The target was a 5'-deoxynucleotidase from Deferribacterales.

Target sequence: MFDLEKVVHFFFEAGILQKMQRTGNIFLGTGNQTVASHSFRVAIIAYVLSRILKADSYKVVITALFHDIEESRTGDLNYLQQMYVKSEDEKALMDVIKGLPVEGEVKDFIKEYEGLNTLESQIVKDADTLELILFLKEELDKGNAQAKNWIDAAKRRLITDIARDLCSYIENGHYYDWWYGIRNDWENGSKKW

Starting binder: SKEEEEQAIEDVVKSFTELPKDQQKIMLDILERFNEMKKAGASLQELMAYLLEAFEKIQDMTNARFALAFALQQIAEYVEAEKIVKALREAYNQ

The predicted pose of the binder on its target:
Amino acid sequence: MFDLEKVVHFFFEAGILQKMQRTGNIFLGTGNQTVASHSFRVAIIAYVLSRILKADSYKVVITALFHDIEESRTGDLNYLQQMYVKSEDEKALMDVIKGLPVEGEVKDFIKEYEGLNTLESQIVKDADTLELILFLKEELDKGNAQAKNWIDAAKRRLITDIARDLCSYIENGHYYDWWYGIRNDWENGSKKW
Amino acid sequence: SKEEEEQAIEDVVKSFTELPKDQQKIMLDILERFNEMKKAGASLQELMAYLLEAFEKIQDMTNARFALAFALQQIAEYVEAEKIVKALREAYNQ
Repeated sequence: MFDLEKVVHFFFEAGILQKMQRTGNIFLGTGNQTVASHSFRVAIIAYVLSRILKADSYKVVITALFHDIEESRTGDLNYLQQMYVKSEDEKALMDVIKGLPVEGEVKDFIKEYEGLNTLESQIVKDADTLELILFLKEELDKGNAQAKNWIDAAKRRLITDIARDLCSYIENGHYYDWWYGIRNDWENGSKKW
Repeated sequence: SKEEEEQAIEDVVKSFTELPKDQQKIMLDILERFNEMKKAGASLQELMAYLLEAFEKIQDMTNARFALAFALQQIAEYVEAEKIVKALREAYNQ
């Protein structure tokens, strides 16, 4: 039924995303985020949101993992390329997944995601936006004051109330707070290993 | 939408006016030249080379780099470059 050689070719193709730098790296001179590392954190955020909102976690996680898969063919278009190039995203997606066991499912999930009409699509969109906000917050906390303006613009695009609540916690905290909490336990005499 | 375009302009102007005046001038000059090249039919490769060179020249101006990147992202998604350049020129001359 399925061509296993094509399946293996897809596995290698997906691996290109691990080496593909995100758009911001070229212009901002900060961060080492790849398309794959972005997609990983989006999937983590989306899963947690799906549990809070009692959505279809399978659909949400798969959608997050595949939402940029076509970039193996198109590249992660930077801001300039997006202005100038009409990306063939739908064709690229179909070329990547054609003949795979997951073709129909991934096609349907990505189409639903692009429509933004379901709770699951809104969760993945919010996860994508929150991932950007987390990146920008790290830069803000390291002293890049202009990141605040970008955070303010990005948070307006949040759809769910829980994502907006999470954004408030992101904005009011510090990117290293999780680390400093662990450090304080260790420094205050935790003897356990 | 028209509302998103207007918001994008406001956001970019706010980001721009928070820069020191000398960095405002640099950012405006970069975006003016970018818009001129685009209108003259410059290729994607020519525009990319210009922007990469421009970002290298301001690599030590962290806030100007972020403001310029933010403006380009808003142009990519919401608003024509010409409208941004017009608004920034007006803001700079205040």

All structures and binding effects described here were computed, and none was measured.

## Step 1: L47S/F66W

Binder L47, in helix 3, lay against target L80 and Y84, while binder F66, in helix 4, touched target L28, E139, N144 and A147. With L47S/F66W, the binder was predicted to outperform the starting design, and it became the current lead.

S47 kept both neighbours and added a hydrogen bond to Y84. W66 reached further, to target T30, L136, Q146 and W150, and formed hydrogen bonds with the L28 backbone and, through its own backbone, with W150. The larger indole probably filled this site better, although neither mutation was tested alone.

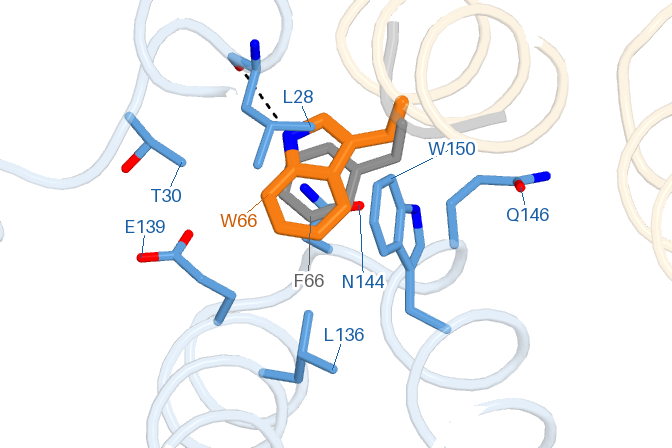
F66W among target residues including L28, L136 and W150, with the old side chain in gray, the new one in orange and the target's residues in blue. The close-ups each come from a single predicted structure, whose polar contacts are dashed; a bond that most other predictions lack is treated as absent in the text.

## Step 2: Q7E

Binder Q7, in helix 1, rested against target R156. Under Q7E, the modelled interaction was disfavoured, and the lead stood.

E7 formed a salt bridge with R156, and another appeared between binder E77 and target R157. These contacts did not explain the loss, though exposed ion pairs often fail to repay the cost of shedding water.

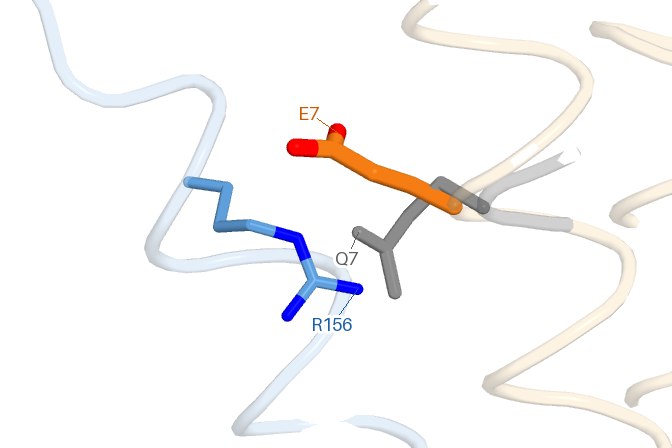
Q7E beside target R156.

## Step 3: E18S/M48Y

Binder E18 hydrogen-bonded to target N149, and binder M48 touched target L80. Predicted binding was diminished by E18S/M48Y, and the pair was dropped.

S18 bonded to target Q146 instead, while Y48 kept L80, reached target F27 and bonded to target N78. Binder K14 also lost its bond to N149, and binder S47 its contact with L80. Releasing N149 may have outweighed the tyrosine's additions.

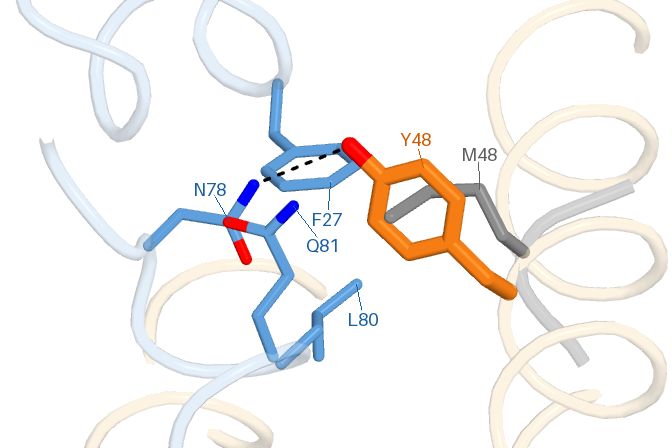
M48Y with target F27, N78, L80 and Q81.

## Step 4: Q7E/S15R/L72I/Q73Y

In the binder's first helix, Q7 met target R156, and S15 bonded to target Q146 while touching N149. In its fourth, L72 met target M83, and Q73 lay against target Y79 and W150. The Q7E/S15R/L72I/Q73Y binder was predicted to fall far short of the current lead and was discarded.

It could not be placed reliably on the target, so its contacts were unknown. Q7E had already been unfavourable alone, and arginine may have been too bulky for the serine's place.

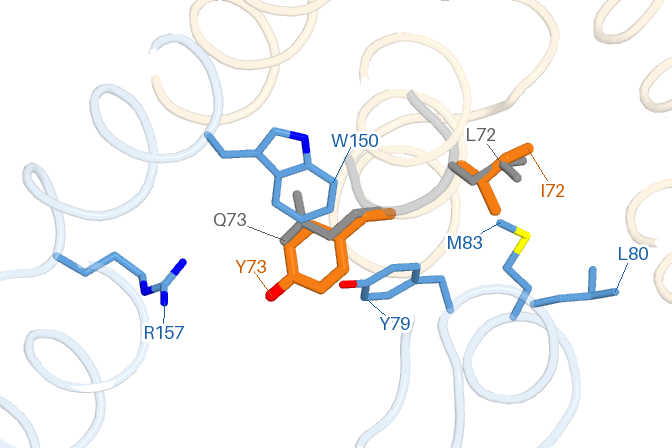
Q73Y and L72I laid onto the earlier design's pose, near target Y79, M83, W150 and R157.

## Step 5: Q7M/E18Q/F70R/A76I

Binder Q7 and E18 engaged target R156 and N149, respectively. Binder F70 covered target N149, W150 and A153, and binder A76 sat against target Y79 and M83. Under Q7M/E18Q/F70R/A76I, the computed interaction was strongly disfavoured, leaving the lead unchanged.

No dependable complex emerged. Replacing a phenyl ring with a charged group on a largely nonpolar patch was a plausible cause, but the other mutations could have contributed.

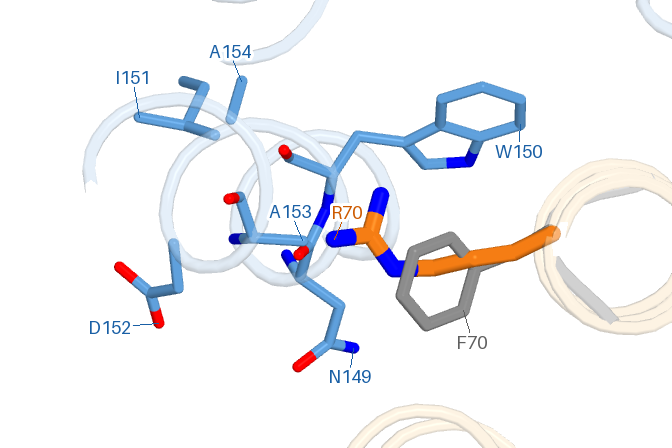
F70R laid onto the earlier design's pose, near target N149, W150 and A153.

## Step 6: A76N

The methyl group of binder A76 touched target Y79 and M83. Predicted binding was essentially unaffected by A76N, which was not carried forward.

N76 kept both contacts and bonded to target Q82, while binder L72 lost touch with M83. The site apparently had room for a modest polar group but offered no net reward for it.

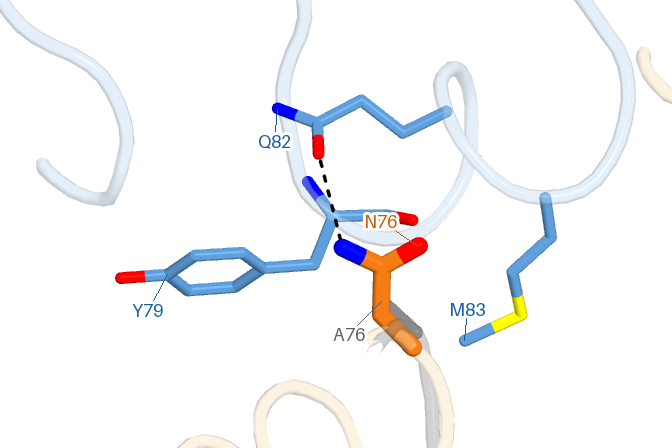
A76N with target Y79, Q82 and M83.

## Step 7: R65F

Binder R65, in helix 4, hydrogen-bonded to the backbone of target I26, F27 and L28 and lay along F27, L28 and G29. The R65F binder was predicted to underperform the current lead by a wide margin, so arginine stayed.

The model gave no trustworthy binding geometry. Arginine can donate hydrogen bonds to several backbone carbonyls at once, whereas a phenyl ring donates none, so this single mutation probably removed an anchor.

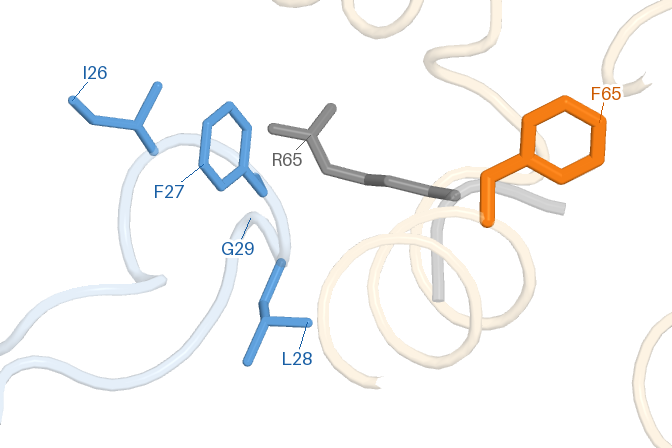
R65F laid onto the earlier design's pose, beside target I26, F27, L28 and G29.

## Step 8: S15E/Q73E

Binder S15 bonded to target Q146 and touched N149, and binder Q73 lay against target Y79 and W150. Under S15E/Q73E, the modelled interaction was heavily disfavoured, and neither mutation was kept.

The binder's placement was uncertain. Partly burying a carboxylate without a compensating charge could have been costly at either site.

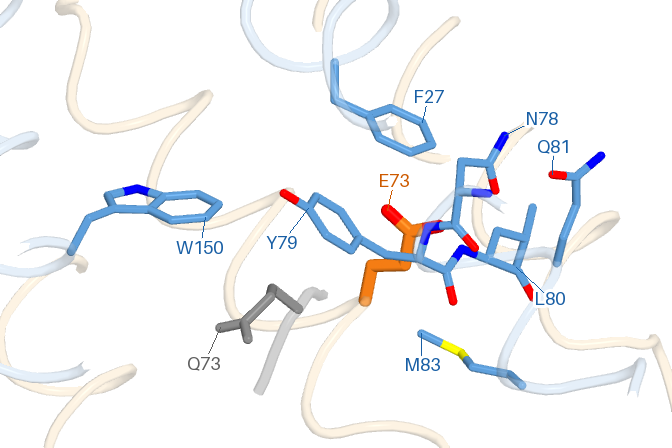
Q73E laid onto the earlier design's pose, with target residues including Y79 and W150.

## Step 9: L51N/F55H/R65Y/L72V

Binder L51, F55 and L72 made nonpolar contacts with target L80, F27 and M83, respectively, while binder R65 held the target backbone from I26 to L28. Predicted binding was greatly diminished by L51N/F55H/R65Y/L72V, and the lead remained.

No reliable contacts could be assigned. As in step 7, an aromatic ring had replaced the arginine, which might have sufficed. More polar residues at 51 and 55 may have added to the loss.

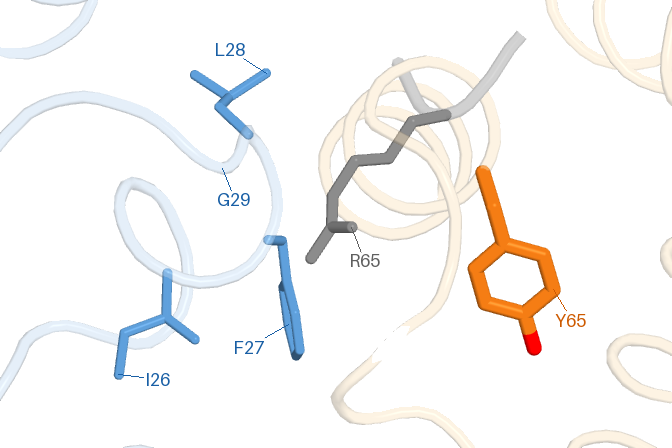
R65Y with target I26, F27, L28 and G29.

## Step 10: L72I/Q73Y

Two mutations from step 4 returned, at binder L72, which touched target M83, and binder Q73, which touched target Y79 and W150. The L72I/Q73Y binder was predicted to perform much like the current lead and did not replace it.

I72 only grazed Y79 and M83, while Y73 kept both aromatic neighbours and bonded to target R157. Since this pair was tolerated, the large loss in step 4 more likely arose from S15R, alongside Q7E.

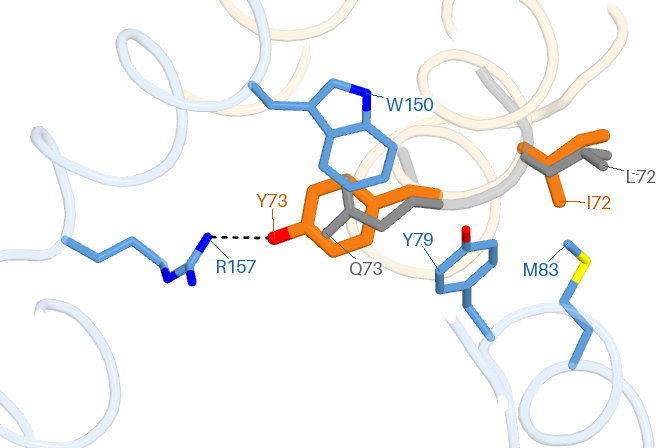
Q73Y and L72I with target Y79, M83, W150 and R157.

## Step 11: M48E

Binder M48, in helix 3, leaned on target L80. Under M48E, the computed interaction was favoured, and this variant became the current lead.

E48 still touched L80 and added a hydrogen bond to target Q81, while binder A69 came against target W150. Glutamate probably suited this mixed surface by offering its methylene groups to the leucine and its carboxylate to the amide. The Q81 bond did not persist in later modelling, so that explanation remained tentative.

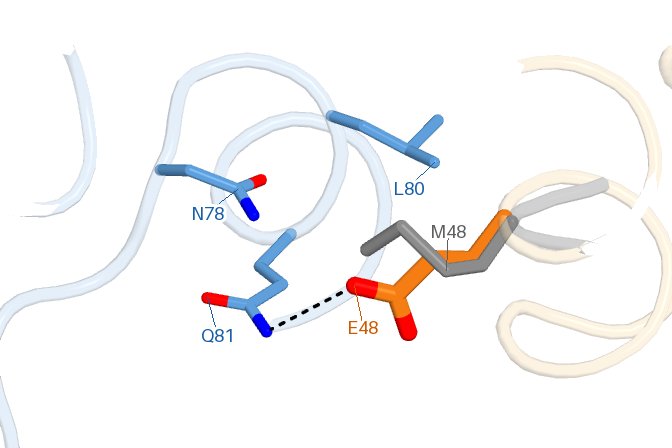
M48E with target N78, L80 and Q81.

## Step 12: Q7G/S15Y/W66T/Q73L

Binder Q7 touched target R156, binder S15 bonded to target Q146, and binder Q73 met target Y79 and W150. Binder W66 filled the site lined by target L28, L136 and W150. Predicted binding was sharply diminished by Q7G/S15Y/W66T/Q73L, and the set was dropped.

The variant found no convincing position on the target. Threonine probably left much of the indole's space empty, while tyrosine may have crowded Q146 and glycine may have loosened helix 1.

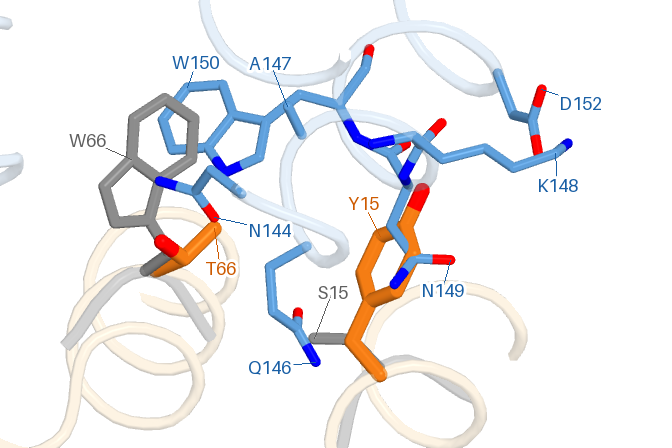
W66T and S15Y laid onto the earlier design's pose, near target N144, Q146, N149 and W150.

## Step 13: F16M/K38L/A64L/V79A

Binder K38, in helix 2, only brushed target M83 and Y84, and binder F16, A64 and V79 had no consistent target contact. The F16M/K38L/A64L/V79A binder was predicted to outperform the current lead and took its place.

L38 settled against Y84, and the backbone of binder S43 gained a hydrogen bond to the same tyrosine. The other three positions still made no steady contact. Leucine plausibly suited the aromatic ring better than lysine, but changes within the binder's own fold could also have mattered.

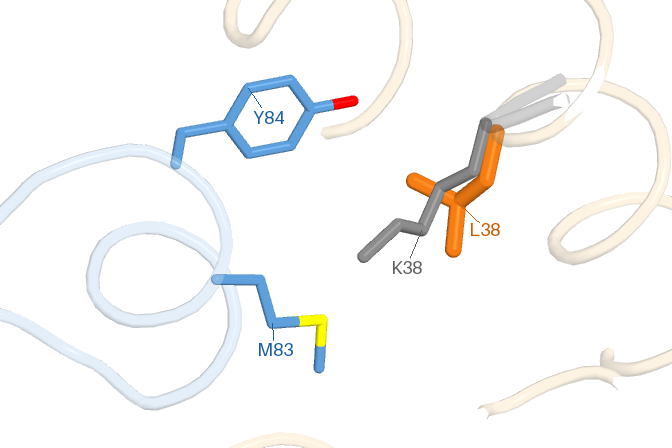
K38L with target M83 and Y84.

## Step 14: S15M/S47L/W66A/Q73E

Binder S15 and S47 bonded to target Q146 and Y84, respectively. Binder W66 nestled among target L28, F135, L136 and W150, and binder Q73 met target Y79 and W150. Under S15M/S47L/W66A/Q73E, the modelled interaction was strongly disfavoured, and the lead held.

No bound arrangement could be trusted. Losing the indole and both serine hydroxyls offered a likely explanation, though their shares, and that of Q73E, could not be separated.

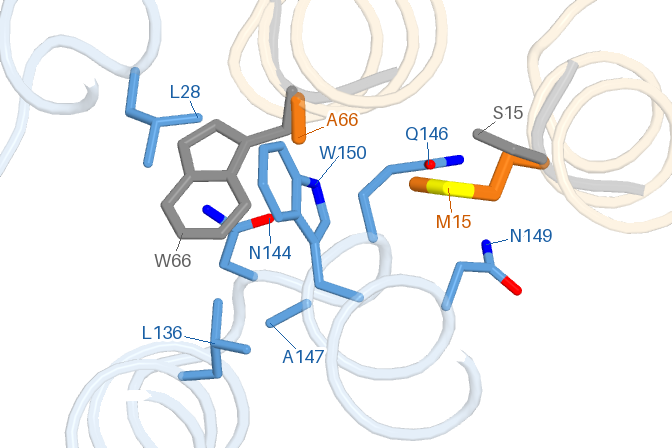
W66A and S15M laid onto the earlier design's pose, near target L28, L136, Q146 and W150.

## Step 15: Q7S/E18S/S47H/N63H

Binder Q7 and N63 touched target R156 and Q146, respectively, while binder E18 and S47 bonded to target N149 and Y84. Predicted binding was greatly diminished by Q7S/E18S/S47H/N63H, which was not kept.

H47 preserved the serine's contacts and H63 added target N144, but S7 scarcely reached R156. As in step 3, S18 switched to Q146 and binder K14 released N149. Binder S43 also lost its bond to Y84, and binder L52 its contact with target I26. These scattered losses may together have caused the decline.

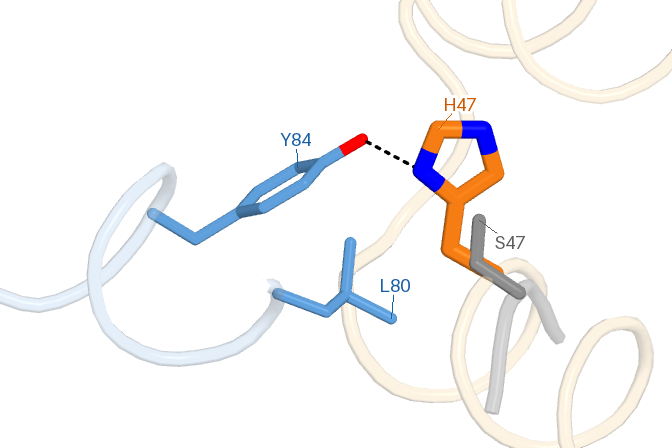
S47H with target L80 and Y84.

## The resulting design

The best design came from step 13 and carried F16M/K38L/S47's parent change L47S/M48E/A64L/F66W/V79A. It was predicted to bind far better than the starting binder, with a confidently modelled interface.

Final binder: SKEEEEQAIEDVVKSMTELPKDQQKIMLDILERFNEMLKAGASLQESEAYLLEAFEKIQDMTNLRWALAFALQQIAEYAEAEKIVKALREAYNQ

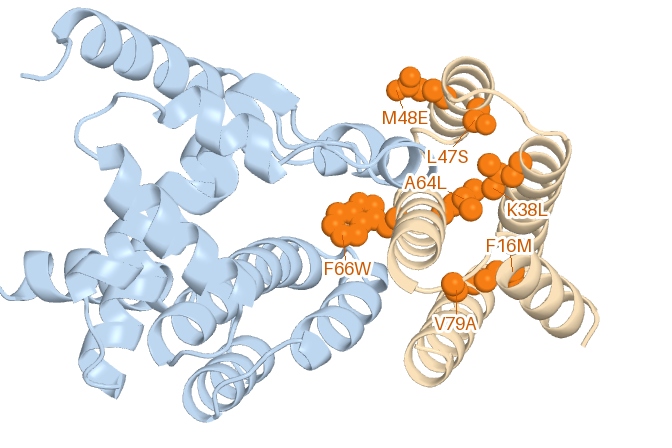
The whole final complex, with the target in pale blue, the binder in pale orange and the side chains that differ from the start as orange spheres.

## What the predictions favoured

The predictions favoured two anchors on binder helix 4: arginine at 65, bonding to the target backbone around L28, and a large aromatic residue at 66, with tryptophan reaching target L136 and W150. Binder F70 covered the adjoining surface. Around target L80, M83 and Y84, they favoured nonpolar binder residues such as F34, L38, L44 and L51, accompanied by serine at 47 and glutamate at 48. Target Q146 and N149 were best served by a small polar residue at binder position 15 and by the longer K14 and E18, while binder D11 paired with target R156.

Binder positions 72, 73 and 76 tolerated some variation without predicted gain. The changes to avoid were aromatic replacements of R65 and glutamate at 7 and, on evidence from combined mutations only, small residues at 66, larger ones at 15, serine at 18 and arginine at 70. An added hydrogen bond or salt bridge did not by itself ensure better predicted binding.